Biochemist: The target is an arsenate reductase family protein from Verrucomicrobiota: MPILYAYKNCDTCRKAAKWLKENQIPHETKAIRETPPSVAELEAALRANGGDLRKLFNTSGGDYRELGIKDRLPGMTEAEALDLLSQNGNLVKRPFLIGDGVALNGFSGAVWKDALG

The starting minibinder is: NEEKLEEELKESFIRLIRIKFKLKEQKKYLKDLKEELKDLKKQSSKSKKSIKRIDWLKYEIKDAKENIKEFKDNFQETEILFKKAFKLWIKLQ

The predicted pose of the binder on its target:
Amino acid sequence: MPILYAYKNCDTCRKAAKWLKENQIPHETKAIRETPPSVAELEAALRANGGDLRKLFNTSGGDYRELGIKDRLPGMTEAEALDLLSQNGNLVKRPFLIGDGVALNGFSGAVWKDALG
Amino acid sequence: NEEKLEEELKESFIRLIRIKFKLKEQKKYLKDLKEELKDLKKQSSKSKKSIKRIDWLKYEIKDAKENIKEFKDNFQETEILFKKAFKLWIKLQ
Repeated sequence: MPILYAYKNCDTCRKAAKWLKENQIPHETKAIRETPPSVAELEAALRANGGDLRKLFNTSGGDYRELGIKDRLPGMTEAEALDLLSQNGNLVKRPFLIGDGVALNGFSGAVWKDALG
Repeated sequence: NEEKLEEELKESFIRLIRIKFKLKEQKKYLKDLKEELKDLKKQSSKSKKSIKRIDWLKYEIKDAKENIKEFKDNFQETEILFKKAFKLWIKLQ
């Protein structure tokens, strides 16, 4: 059963949760700010997207800008970036759906239907 | 019932304000990215490091535009819900 990492005040997360219920897809939900994804879960997502670290990051968030991730990320190793994400759930691109062969960052009805439908 | 409508109005209003604030921040960030890209392109000599930075900024700019579109879509959807709840609430007054 996949885990949906989400944030209560994220409108896209609300859309994703609604979509999962409407399509009767069983899942657990974790609050991404309190329980960030593990390094292992993030690594699986990185592999699924072809190694693009940028896609794992919440680039629209205040923490991304305030911590200067745009300027730091080109110089980070994969291990450093994944560790950073696992320590600060606000930096993780959400909603994040992971488990049972699924690894999705951000919500798209078309993408989620292809992966789950 | 009127109490549920009032909660829906309160929550959707807070969401609209939050999204509007996020839009303003993301638009400012996009502007800053475009200014940095413009400055780098004006350099008379471009190193391998500067070329990599330009490519990175182009990706960041595209991503920021996508974030803005997402926020705009979420704002429009929430605005529809707010207006619908407000019309129903007014009828109960």

Structural biologist: All structures and binding changes here are computed, not measured in a lab.

Biochemist: What does E70W do?

Structural biologist: Binder Glu70, on helix 2, hydrogen-bonds to and rests against target Thr12. With tryptophan, predicted affinity is much lower, and the complex cannot be modelled reliably. A bulky ring probably suits this polar spot poorly.

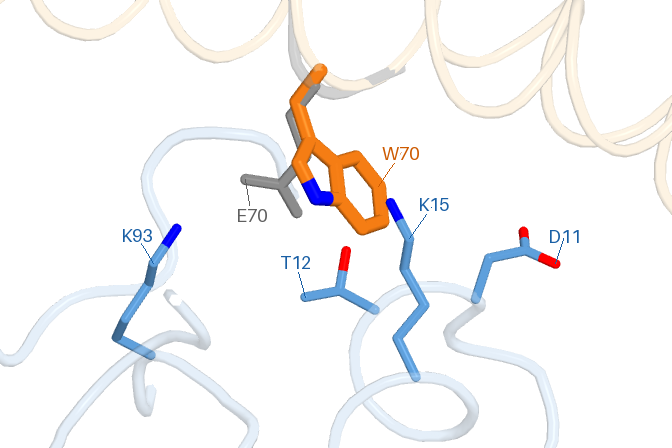
E70W laid onto the earlier pose near target Thr12 and Lys93, with the old side chain gray, the new one orange and target residues blue. Each close-up shows one of several predicted models, with close polar atoms joined by dashes; the text goes by what most predictions agree on, which may be fewer bonds.

Biochemist: And Y29W/L33F/L57A/E77T?

Structural biologist: On binder helix 1, Tyr29 lies against target Arg65 and Lys70, and Leu33 against that same lysine. On helix 2, Leu57 grazes it, while Glu77 pairs with target Lys15. Predicted affinity is lower. Trp29 shifts to target Ser60 and Arg65, Phe33 only brushes Lys70, Ala57 loses touch, and Thr77 meets Lys15 without a salt bridge. Looser packing around the target's Lys70 may contribute, but no single mutation can be blamed.

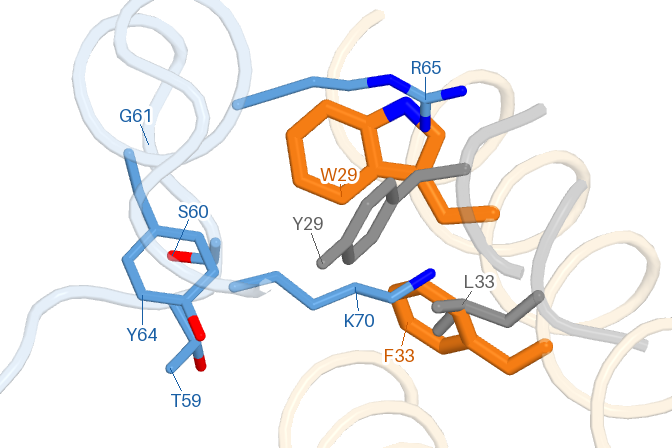
Y29W and L33F near target Ser60, Arg65 and Lys70.

Biochemist: What about E60K?

Structural biologist: Binder Glu60, on helix 2, hydrogen-bonds to target Tyr64 and lies against Lys70. The charge reversal gives far lower predicted affinity and no dependable pose. A positive charge beside the target's lysine is probably unwelcome.

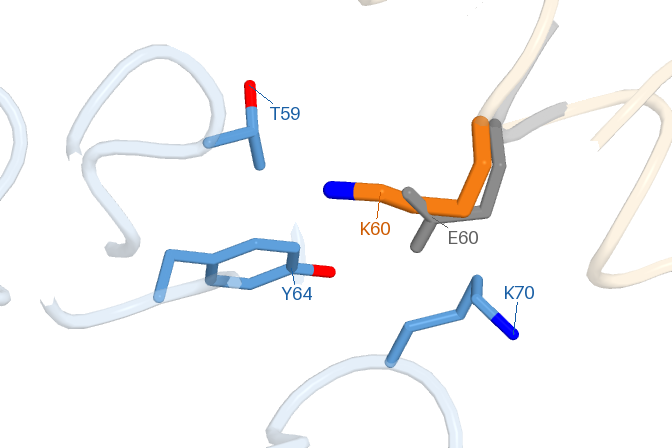
E60K laid onto the earlier pose near target Tyr64 and Lys70.

Biochemist: How does R18V fare?

Structural biologist: Binder Arg18 reaches from helix 1 to Asn9 in a target loop. Predicted affinity is much lower with valine, which makes no lasting contact and is probably too short to span the gap.

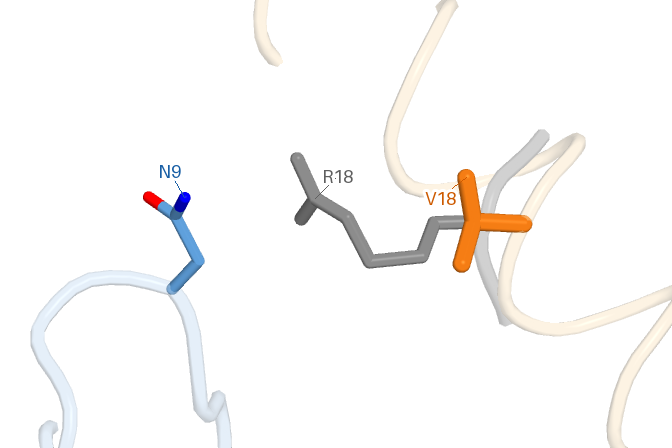
R18V near target Asn9.

Biochemist: And next door, I19Y?

Structural biologist: Binder Ile19 sits against target Asp11. This candidate has far lower predicted affinity. Tyr19 adds a hydrogen bond to Asp11, but binder Arg15 stops packing against target Arg14, and binder Arg18 leaves Asn9. The ring may disturb its neighbours more than the bond can repay.

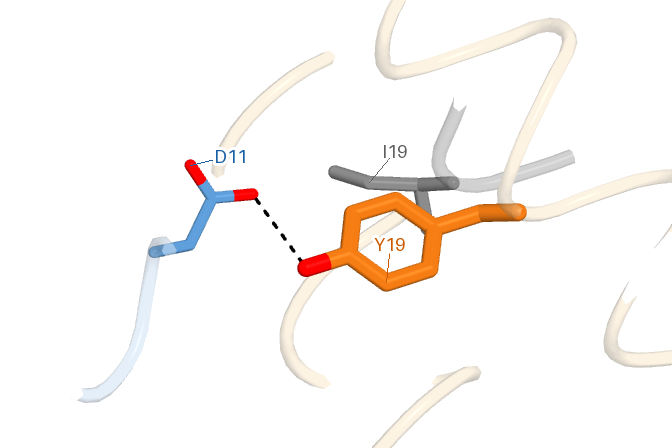
I19Y near target Asp11.

Biochemist: What happens with Y59I?

Structural biologist: Binder Tyr59, on helix 2, leans on target Arg54. Predicted affinity is higher, so this becomes the working design. Ile59 keeps that contact, binder Asp63 trades target Thr59 for a salt bridge with Arg54, and binder Glu60 now packs against Tyr64. The smaller side chain may let the arginine approach the acid.

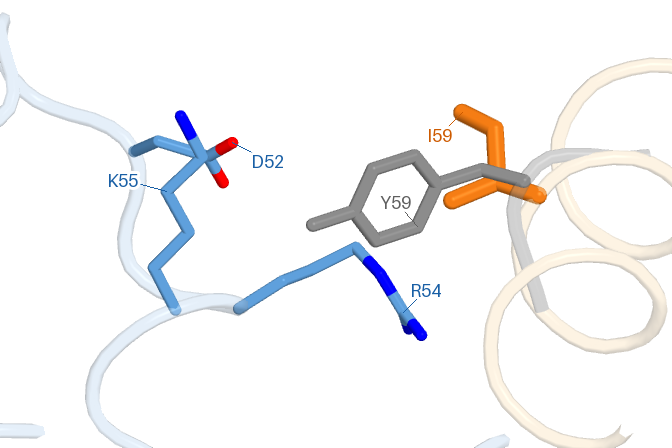
Y59I near target Arg54.

Biochemist: What about N74H?

Structural biologist: Binder Asn74, on helix 2, touches target Asp11 and hydrogen-bonds to Thr12 and Lys15. Histidine gives lower predicted affinity. It keeps the Thr12 bond but loses the one to Lys15, and a salt bridge between binder Glu70 and target Lys93 also goes. The compact amide seems to fit this polar cluster better.

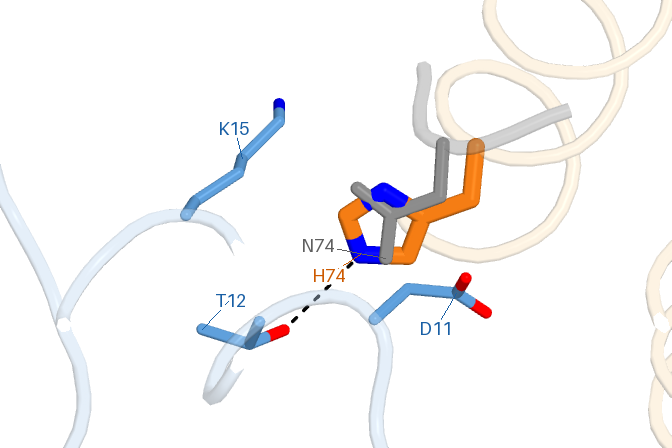
N74H near target Asp11, Thr12 and Lys15.

Biochemist: And I19A/E70A/F71M/E77K together?

Structural biologist: Binder Ile19 touches target Asp11, Glu70 holds Thr12 and Lys93, Phe71 rests on Ser60, and Glu77 pairs with Lys15. Predicted affinity is much lower, with no trustworthy pose. Losing the acids that face target lysines is a plausible cause, though the mutations cannot be separated.

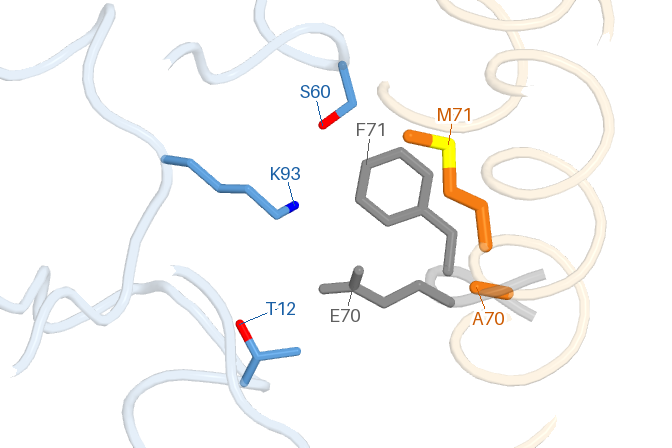
E70A and F71M near target Thr12, Ser60 and Lys93.

Biochemist: What does R53K do?

Structural biologist: Binder Arg53, on helix 2, forms a salt bridge with target Asp71 but sits close to the positive Lys70. With lysine, predicted affinity is higher, and the working design takes it on. Lys53 hardly reaches Asp71 and no longer crowds Lys70, so relieving repulsion may outweigh the lost bridge.

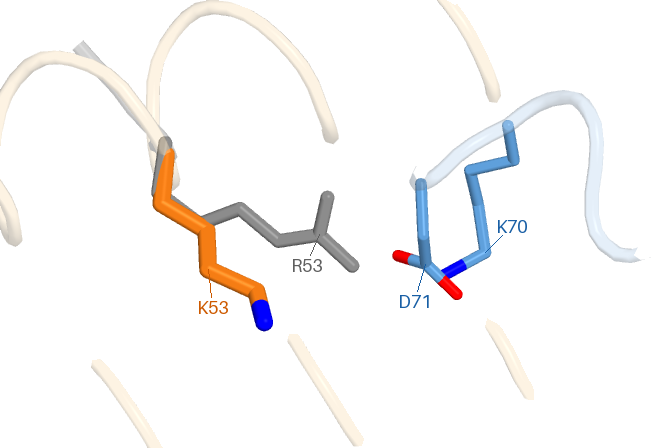
R53K near target Lys70 and Asp71.

Biochemist: How about R18K/L33V/E36I/K53R?

Structural biologist: Binder Arg18 now hydrogen-bonds to the backbone of target Asn9. Leu33 touches target Lys70, Glu36 pairs with it, and Lys53 skims Asp71. The combination has far lower predicted affinity. Lys18, Val33 and Ile36 all lose steady contact, and Arg53 again approaches the target's Lys70. The cost is probably shared, in unknown proportions.

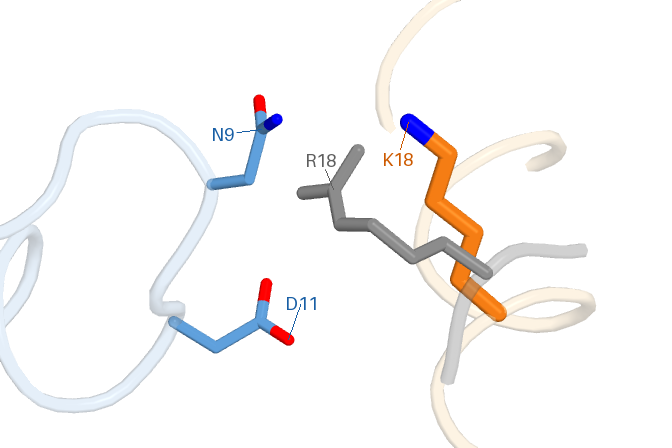
R18K near target Asn9 and Asp11.

Biochemist: And E77D?

Structural biologist: Binder Glu77 touches target Lys15 and forms a salt bridge with it. Predicted affinity is about the same, so the glutamate stays. Aspartate keeps both interactions, suggesting that the shorter acid reaches well enough.

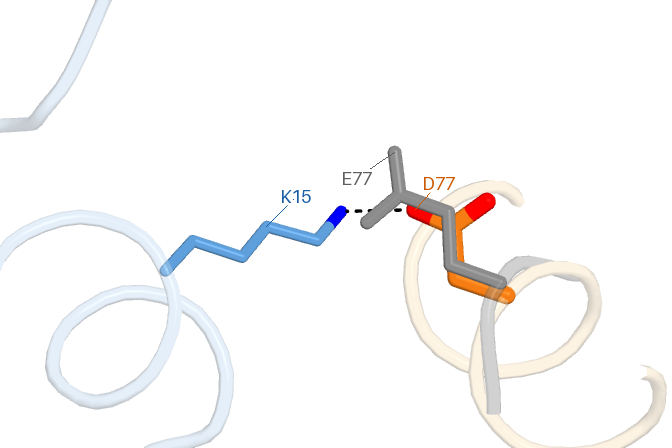
E77D near target Lys15.

Biochemist: What comes of L5V/Q26N/Y29F/I59L?

Structural biologist: Binder Leu5, on helix 1, has no lasting target contact. Gln26 touches target Ser60, Tyr29 touches Arg65, and Ile59 touches Arg54. Predicted affinity is higher, and all four mutations enter the working design. Val5 remains off the interface, Asn26 hydrogen-bonds to the backbone of Ser60, and Phe29 nestles against Tyr64, Arg65 and Lys70. Leu59 keeps its packing, and its backbone bonds to Arg54. A closer fit probably helps, but no mutation is isolated.

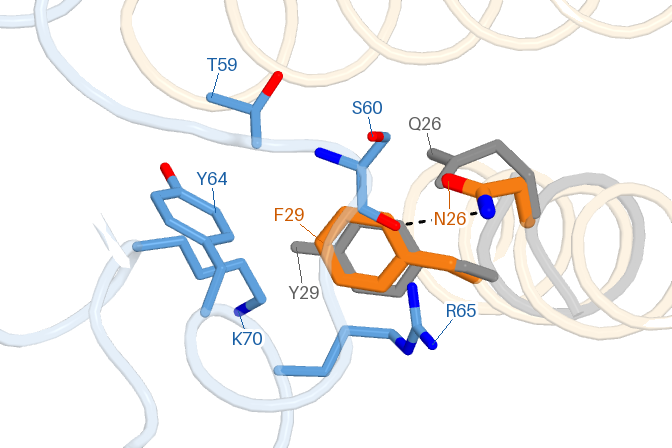
Y29F and Q26N near target Ser60, Tyr64, Arg65 and Lys70.

Biochemist: What about F71H?

Structural biologist: Binder Phe71, on helix 2, rests on target Ser60. Predicted affinity hardly changes, and phenylalanine is retained. His71 only grazes the serine, while binder Lys22 gains a salt bridge to target Asp11 and binder Arg18 loses its bond to Asn9. Those changes may offset each other.

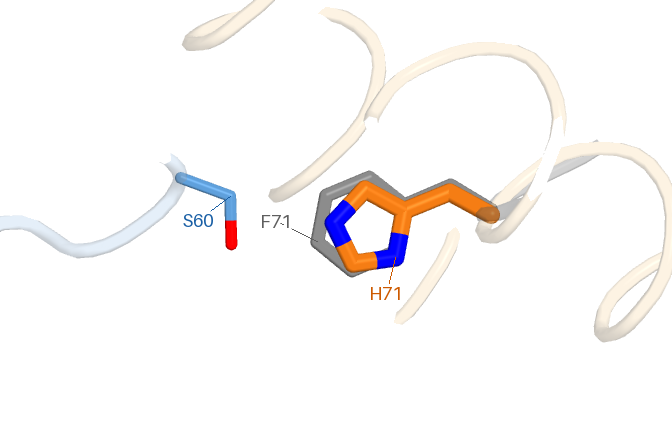
F71H near target Ser60.

Biochemist: And E36D?

Structural biologist: Binder Glu36, on helix 1, pairs with target Lys70 but lies near the acidic Asp71. This candidate is level in predicted affinity and is not adopted. Asp36 keeps the salt bridge and avoids Asp71, so either acid seems to serve.

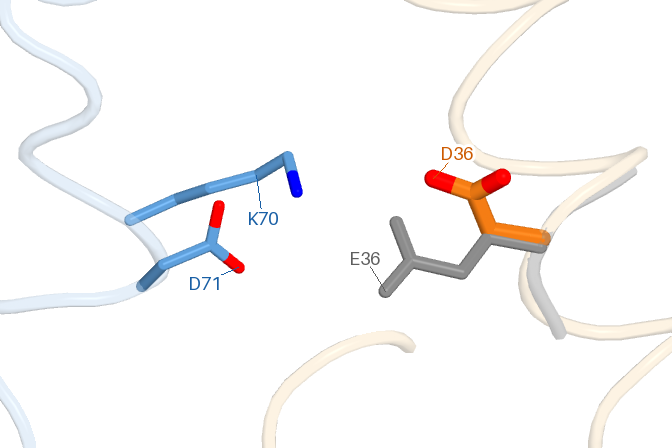
E36D near target Lys70 and Asp71.

Biochemist: What does K42A do?

Structural biologist: Binder Lys42, on helix 1, makes no persistent contact with the target. Predicted affinity is essentially unchanged, and the lysine stays. Alanine makes no contact either, as fits a position outside the interface.

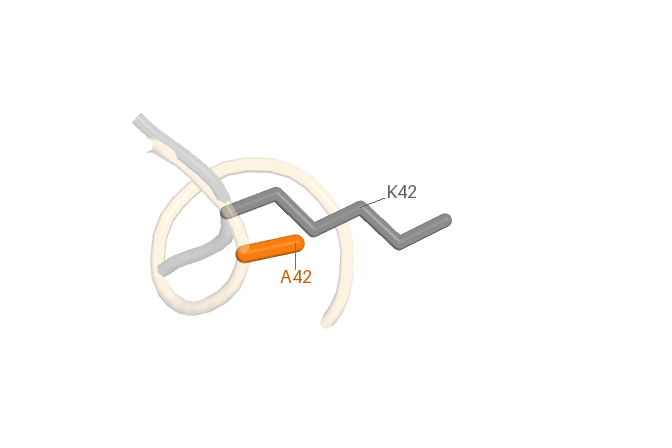
K42A, with no target residue close enough to draw.

Biochemist: And E77D on the current working design?

Structural biologist: Binder Glu77 still pairs with target Lys15. Again predicted affinity is about the same, and the mutation is left out. Asp77 preserves the bridge, so charge probably matters more here than length.

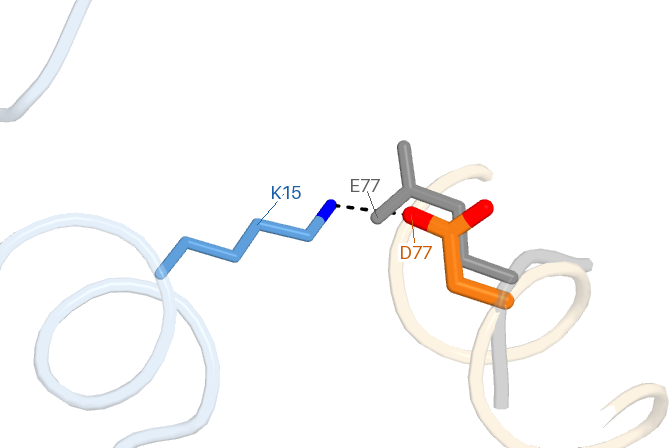
E77D near target Lys15.

Biochemist: Which design comes out best overall?

Structural biologist: The one carrying L5V/Q26N/Y29F/R53K/Y59L relative to the start, with far higher predicted affinity and a confidently modelled interface: NEEKVEEELKESFIRLIRIKFKLKENKKFLKDLKEELKDLKKQSSKSKKSIKKIDWLKLEIKDAKENIKEFKDNFQETEILFKKAFKLWIKLQ

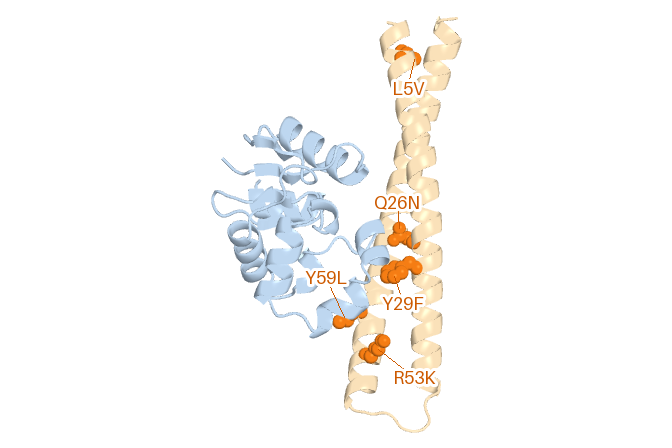
The final complex, with the target pale blue, the binder pale orange and side chains that differ from the start as orange spheres.

Biochemist: So what does this target want from a binder?

Structural biologist: The predictions favor acids facing its basic residues: binder Glu60 and Asp63 at target Arg54, Glu70 at Lys93 and Thr12, and either acid at binder positions 36 and 77, facing Lys70 and Lys15. They favor the long Arg18 reaching target Asn9, compact Ile19 against Asp11, and Asn74 bonding to Thr12 and Lys15.

Around the target's Arg54 and Lys70, they favor hydrophobic packing, with an aliphatic residue at binder position 59, alongside Leu33 and Trp56, though the tryptophan is never varied. Binder Phe29 and Asn26, at target Tyr64 and Ser60, are supported only as part of a group.

They disfavor positive charge crowding the target's Lys70 from binder position 53 or 60, a short side chain at 18, and the bulkier rings tried at 19, 70 and 74, even where a ring adds a hydrogen bond.